Engineer: The target is small ribosomal subunit protein uS17: MVSKGKTVKDPGIPNITIPEKVCEDEDCPYHGSLRVRGITLEGVIVKYRGTKAAVIERQYLYYDSKYKRYERRRSRIHAHVPPCINVREGDKVIIGECRPLSKSISFVVLGKVS

The starting design is a 72-residue minibinder: SELEELFRELLEAIDRKEKERAIEAIRRIYDYVDQEDAEKLINIRFMIKEANPEEWPNIRENAEPIAERVLG

The predicted pose of the binder on its target:
Amino acid sequence: MVSKGKTVKDPGIPNITIPEKVCEDEDCPYHGSLRVRGITLEGVIVKYRGTKAAVIERQYLYYDSKYKRYERRRSRIHAHVPPCINVREGDKVIIGECRPLSKSISFVVLGKVS
Amino acid sequence: SELEELFRELLEAIDRKEKERAIEAIRRIYDYVDQEDAEKLINIRFMIKEANPEEWPNIRENAEPIAERVLG
């Protein structure tokens, strides 16, 4: 019988920094009940103030069939940052899709890419 | 195959400009493709999320080659 406490989960994602500190956030994929499913994405944090969701940016190519050329477009993804995960603007991170935590947030930061 | 049906559903949803239907089809396809193809489909999802009505035909032009690559 293990002691009562938050269950620490291993996301199975290589080259990611796993948090050492335990947090009380129910929406933490490591220490809470939040399930990460489906898609993981890599991106760069472009906005984060330390206590709210982070904005992660990815670039992709959009083909314009009318002009037969590619355009560079950016997508910005709002992701929850659990308190146990130490990240800052400019960090390359992995995010995972989860249930909608709010209207604009359906991803969670899983960690920094080392 | 189930994957063929999911891509047909995706392209039909795009043709009808049905955002939620298209996004759900993409999520289901993710389970059948490798990470590279999944990332291409996620880009389609973001195109759809930001789409104005005029862009949907071009979004279809971006999505159809993915179906051809995966299903061929």

Where do they meet?

Analyst: Mostly along the target's strands and adjoining loops. Binder helix 2 lies by target G38, I39 and E97. Helix 3 covers target I39, L41, R58, Y60, Y62, S75 and I77, while helix 4 follows the target from Y62 to S65 and reaches R73. Every structure and binding change here is a computer prediction, with nothing measured. Each mutant carries swaps in the binder and is compared with the reference, the best design so far.

Engineer: Does P65M gain or lose affinity for the target?

Analyst: It gains predicted affinity. The proline in binder helix 4 makes no steady contact, whereas methionine packs against target Y63. A long, flexible, nonpolar side chain suits an aromatic face, and removing proline may also steady the helix. This mutant becomes the reference.

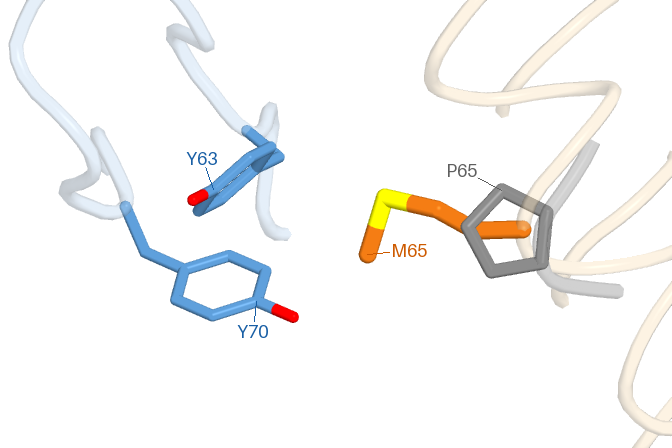
P65M beside target Y63 and Y70, with the old side chain gray, the new one orange and target residues blue. Each close-up shows one of several predicted models, with close polar atoms joined by dashes; the text counts only contacts that most of the models share.

Engineer: Is the binder worse after R27V+Q35E+A38I+M47H?

Analyst: Yes, it is predicted to bind far worse. Binder position 27 gives up a salt bridge with target E97 for packing against target R37, and position 35 loses its hydrogen bond to the backbone of target T40. Binder I38 still touches target I39, while H47 leaves target Y60 and hydrogen-bonds to target R73. The new contacts apparently don't repay the losses, though no single swap can be blamed.

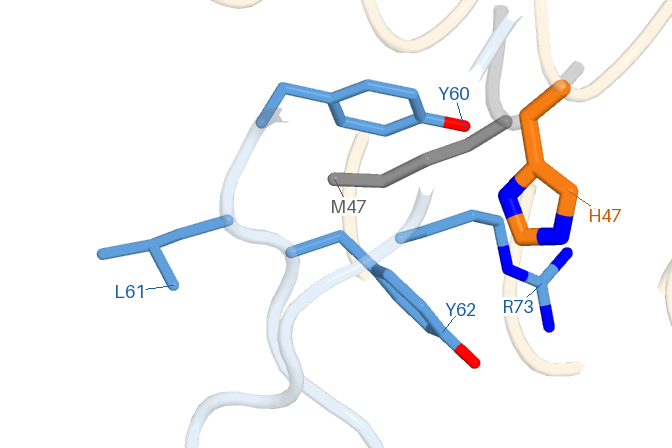
M47H with target Y60, Y62 and R73.

Engineer: Any binding penalty from E24D+I42M+N58S+E64R?

Analyst: None; the prediction is a bonus. In helix 3, binder M42 keeps isoleucine's contacts with target I39 and L41 and also reaches target F107. In helix 4, the smaller S58 gives up some of asparagine's contacts but still packs on target Y62 and hydrogen-bonds to target S65. Binder positions 24 and 64 have no steady contact before or after. Wider hydrophobic packing may explain the gain, but the swaps arrive together, and all four enter the reference.

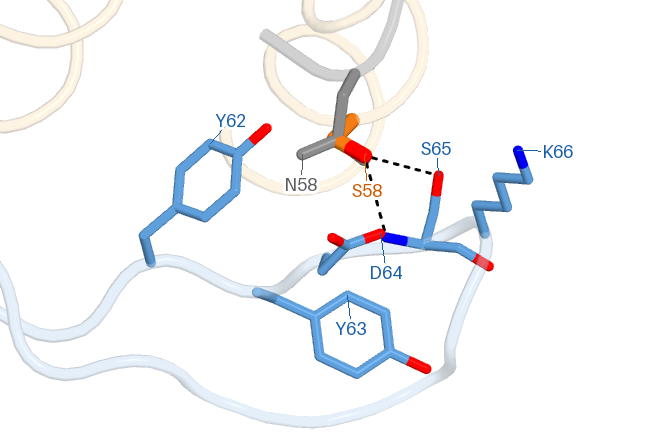
N58S beside the target stretch from Y62 to K66.

Engineer: Is R27V+R45T+P57T+N62L predicted to be the better binder?

Analyst: No, far worse, with no reliable docking position. In the reference, binder R27 and R45 both pair with target E97, N62 hydrogen-bonds to the backbone of target Y63, and P57 only grazes target S65. Removing both positive charges and that hydrogen bond plausibly loosens separate parts of the interface at once.

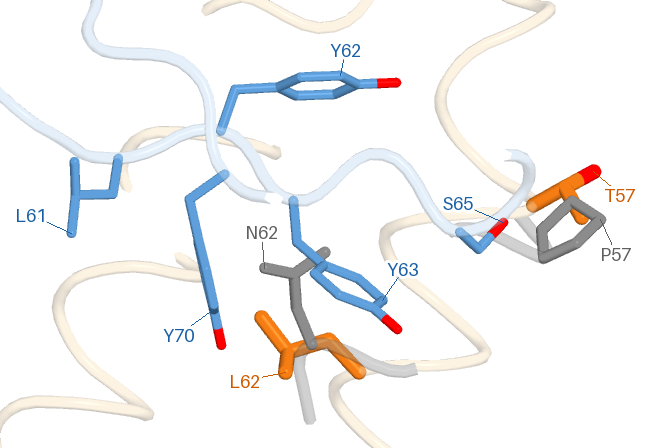
N62L and P57T near target Y62, Y63 and S65.

Engineer: Does N43D make it a weaker binder?

Analyst: Not weaker, just about equivalent in the model. This helix 3 residue turns a hydrogen bond with target R58 into a salt bridge and keeps packing on target Y60. Charging a group also makes it costlier to pull out of water, which may cancel the benefit. The reference stays.

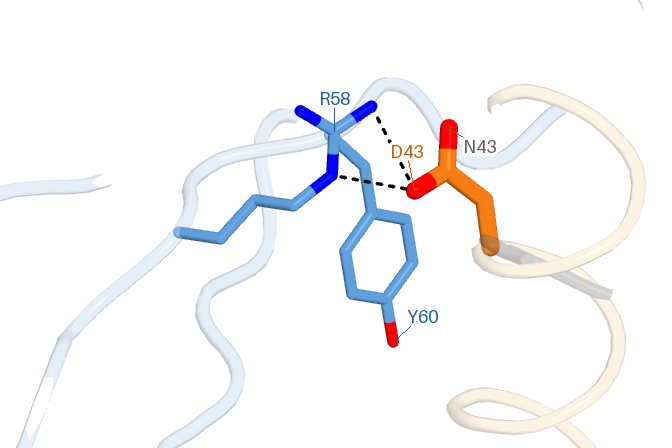
N43D with target R58 and Y60.

Engineer: Does affinity rise or fall with N43I+R45G+S58P+E61Q?

Analyst: Predicted affinity falls steeply, and the binder can't be placed with confidence. The swaps remove the binder side chains that bond to target R58, E97 and S65, and alter E61, which lies against target Y63 and S65. Glycine and proline also tend to destabilize helices, so the fold itself may suffer.

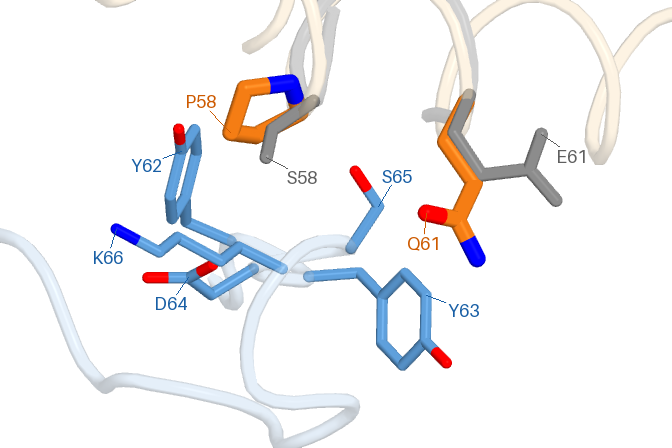
S58P and E61Q near target Y62 to K66, with the mutant laid onto the reference's pose.

Engineer: Is R27K+Y30K+N43M+E55F a worse binder than the reference?

Analyst: Yes, much worse by prediction, and its placement is uncertain. Binder position 27 stays positive, but position 30 loses the ring that rests on target G38 and I39. Nonpolar residues at binder 43 and 55 can't make the old polar bonds to target R58 and R73. Which change matters most is unresolved.

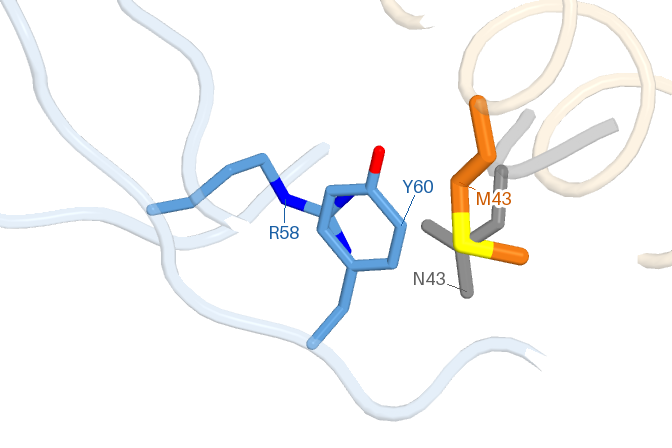
N43M with target R58 and Y60.

Engineer: Does M47I carry a binding penalty?

Analyst: Yes, a predicted penalty. Isoleucine in helix 3 still packs on target Y60 and Y62, so the contacts at this position don't explain it. Neighboring binder F46 does shift, losing target Y60 and gaining F107. My inference is that unbranched methionine fits these tyrosines more comfortably than a stiff, branched side chain.

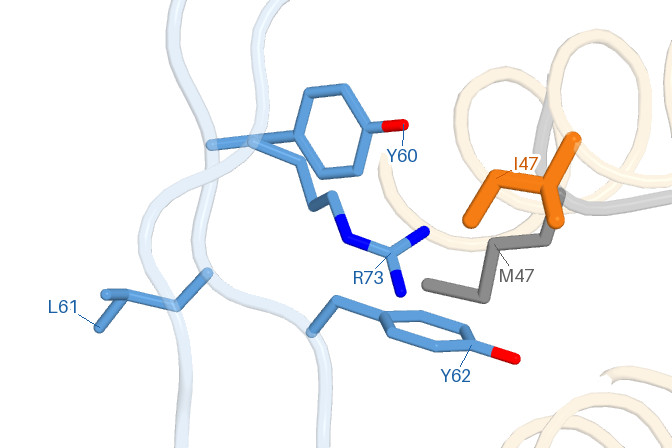
M47I with target Y60, Y62 and R73.

Engineer: Does Q35H+M42Y+F46K+P57Y come out as the better binder?

Analyst: No, it is predicted far worse, and it docks differently. Binder F46 sits on target Y60, S75 and I77, whereas lysine there finds no steady partner. Binder Y42 meets target G38 and I39, abandoning L41 and F107. Binder H35 moves to target I77, and Y57 makes no lasting contact. Disrupting the hydrophobic middle of helix 3 probably helps drive the rearrangement.

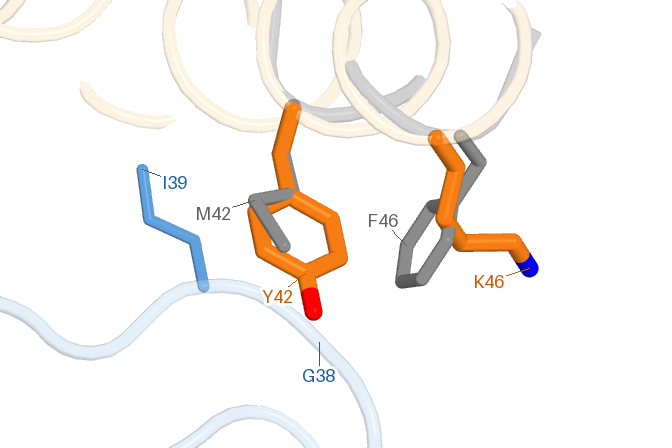
M42Y and F46K with target G38 and I39, the old binder laid onto the new pose.

Engineer: Would L11Y+Y30Q+E39Q+N43D weaken binding?

Analyst: No, it is expected to strengthen it. Binder E39 only brushes the target, but Q39 hydrogen-bonds to the backbone of target T40 and packs on target L41. Glutamine's amide can donate a hydrogen bond, which a charged glutamate cannot. Binder Q30 keeps contact with target I39, D43 pairs with target R58, and position 11 stays off the interface. N43D alone changes little, so the gain presumably involves the other swaps or their combination. This is the new reference.

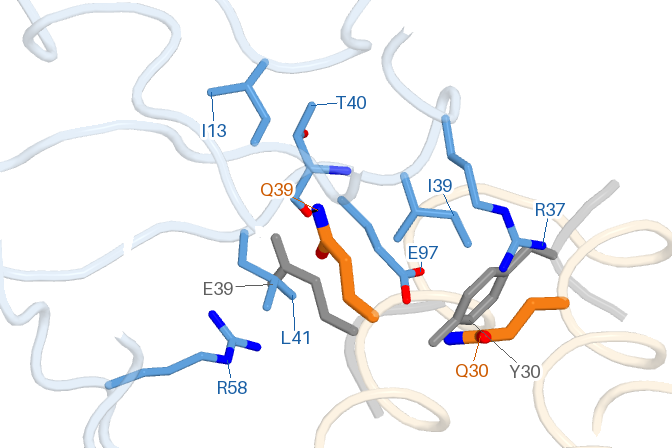
E39Q and Y30Q among target R37, I39, T40, L41 and R58.

Engineer: Is affinity gained or lost with D31N+D43A+F46Y+E61S?

Analyst: Lost, heavily, in the prediction, and no trustworthy complex emerges. Binder D31 and D43 lose the charges that pair with target R37 and R58. Binder position 46 adds a hydroxyl where phenylalanine nestles among target L41, S75, I77 and F107, and serine at 61 offers less surface to target Y63. Any of these could contribute.

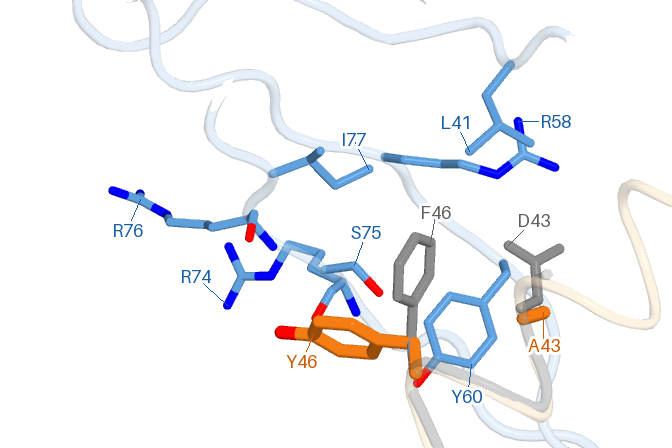
F46Y and D43A near target L41, R58, Y60, S75 and I77, with the mutant laid onto the reference's pose.

Engineer: Does A38G+E55V+P57E+E61R leave the binder worse off?

Analyst: Yes, it binds worse in the model. Without alanine's methyl group, binder position 38 scarcely reaches target I39, and binder Q30 loses that contact too. Binder V55 can't keep the salt bridge with target R73, while E57 and R61 contact much what their predecessors do. Thinner packing around target I39 is one possible cause, but it isn't isolated.

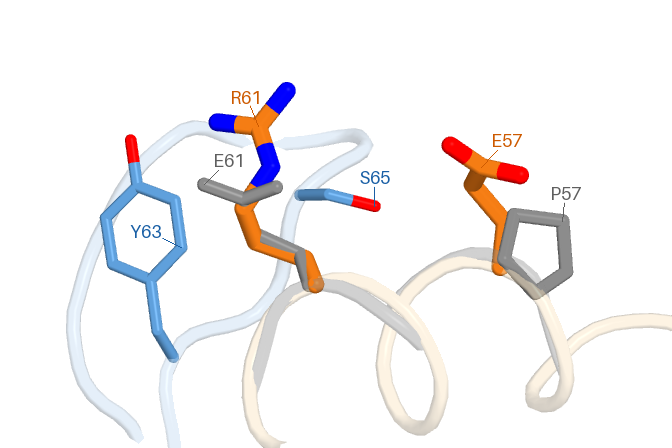
E61R and P57E with target Y63 and S65.

Engineer: Is there a binding cost to M47N+E55D+E61V+M65F?

Analyst: Yes, a large predicted cost. Binder N47 hydrogen-bonds to target Y60, but puts a short polar group where methionine packs on two tyrosines. The shorter D55 no longer pairs with target R73, and V61 keeps its contacts. Binder M65 touches target Y63 and Y70 in this reference, whereas phenylalanine keeps only Y63. Together, the swaps seem to fit the target's aromatic surface less well.

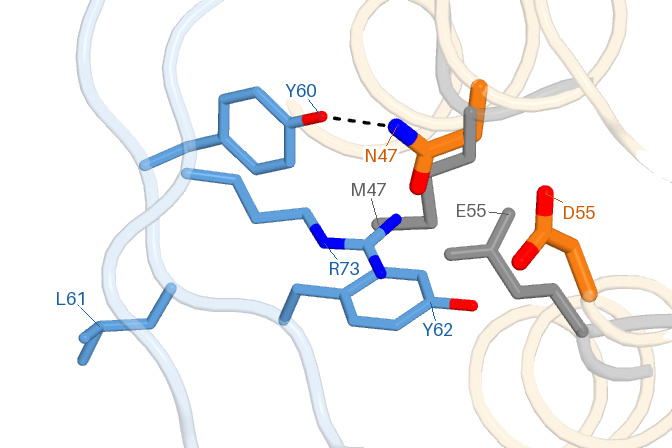
M47N and E55D with target Y60, Y62 and R73.

Engineer: Is S58A predicted to bind better?

Analyst: No, predicted worse. Alanine still packs on target Y62, but the hydrogen bonds to the side chain and backbone of target S65 disappear. Since only a hydroxyl is removed, those bonds very likely help hold binder helix 4 against this loop.

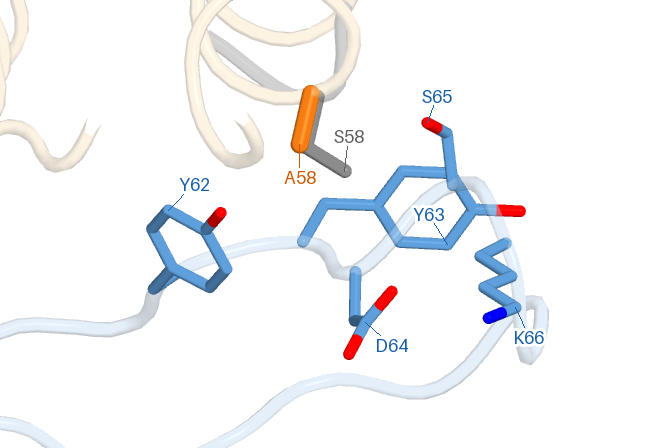
S58A beside target Y62 to K66, including S65.

Engineer: Does R27F make for a weaker binder?

Analyst: Yes, weaker as modelled. Binder R27, in helix 2, forms a salt bridge with target E97 and a backbone hydrogen bond with target R37, despite lying close to that residue's like charge. Phenylalanine merely packs on target R37. The polar bonds appear to be worth more than relief from the repulsion.

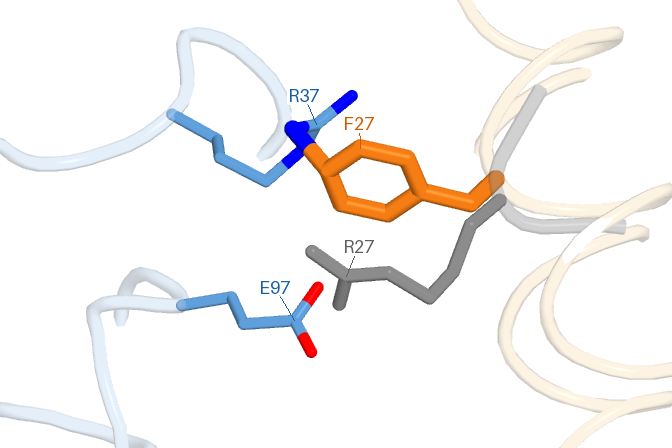
R27F with target R37 and E97.

Engineer: Which way does affinity move with R27E+Q39E+R45Y+E55I?

Analyst: Sharply down, by prediction, with no dependable binding arrangement. Both binder arginines that pair with target E97 are gone, and one is replaced by a negative charge that could repel it. Binder position 39 loses the amide that bonds to target T40, and position 55 loses its charge pairing with target R73.

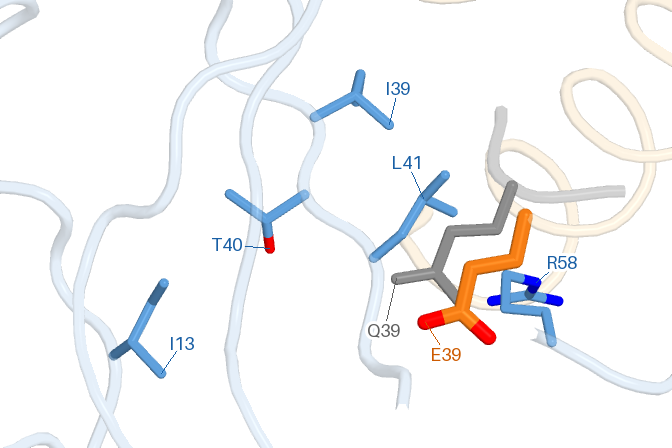
Q39E with target I39, T40, L41 and R58.

Engineer: Is the binder any worse with E55Q?

Analyst: No, it is predicted to bind about the same. The salt bridge from helix 4 to target R73 goes, and glutamine only skims target Y62 and R73. That bridge therefore seems to contribute little, which makes it a doubtful culprit in the earlier mixed mutants. The reference keeps E55.

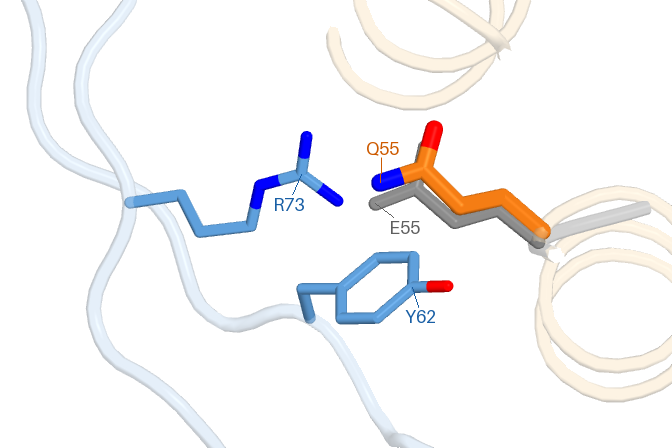
E55Q with target Y62 and R73.

Engineer: Any penalty from R27E+D43L+F46P+S58F?

Analyst: Yes, a severe computed penalty, and the model can't settle on a placement. The binder loses side chains that pair with target E97 and R58, plus the hydroxyl that bonds to target S65. Proline at binder position 46 removes the central aromatic ring and probably distorts helix 3.

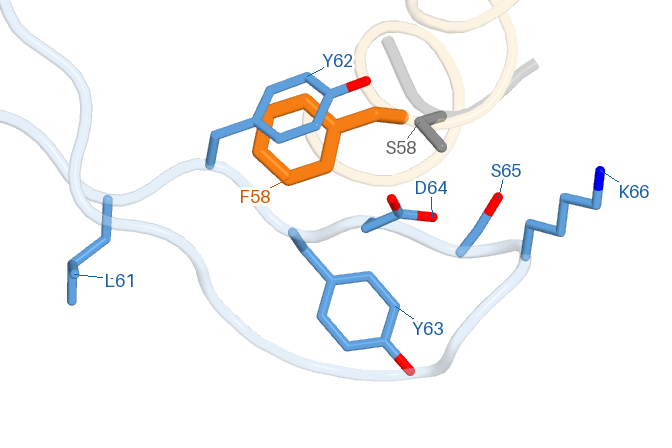
S58F near target L61 to K66, with the mutant laid onto the reference's pose.

Engineer: Is R27D the better binder?

Analyst: No, it is predicted worse. Aspartate might seem a good partner for target R37, but it hardly reaches it. The salt bridge from position 27 to target E97 is lost, and so is the one from binder R45. As with R27F, the likely lesson is that arginine here earns its place by pairing with target E97.

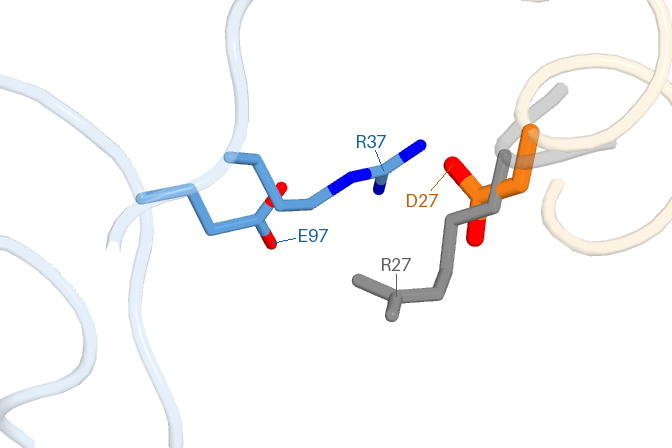
R27D with target R37 and E97.

Engineer: Which design comes out best overall?

Analyst: The one carrying P65M, then E24D+I42M+N58S+E64R, then L11Y+Y30Q+E39Q+N43D. It is predicted to bind far better than the start, with a confidently modelled interface.

Its sequence is: SELEELFRELYEAIDRKEKERAIDAIRRIQDYVDQEDAQKLMDIRFMIKEANPEEWPSIRENARMIAERVLG

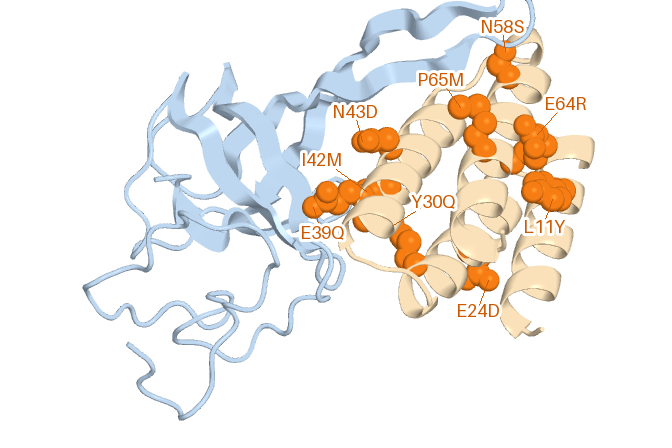
The whole final complex, with the target pale blue, the binder pale orange and side chains that differ from the start as orange spheres.

Engineer: So what does this target want from a binder?

Analyst: The predictions favor a hydrophobic center with polar anchors around it. Binder M42 and F46 cover target L41 and F107, with F46 also on target I77, though their individual contributions aren't isolated. Single swaps support flexible methionines at binder 47, against target Y60 and Y62, and at 65, against target Y63 and Y70. They also support arginine at binder 27, facing target E97, and a small hydrogen-bonding residue at 58, facing target S65.

With less direct evidence, the predictions favor binder R45 by target E97, D31 by target R37, Q39 by target T40 and N62 by target Y63. Asparagine and aspartate serve about equally at binder 43, as do glutamate and glutamine at 55.

Avoid an acidic or aromatic residue at binder 27, isoleucine at 47, and losing the hydrogen bonds at 58. Be wary, too, of a charge at 46, of new prolines or glycines in the contact helices, and of stripping several polar anchors at once.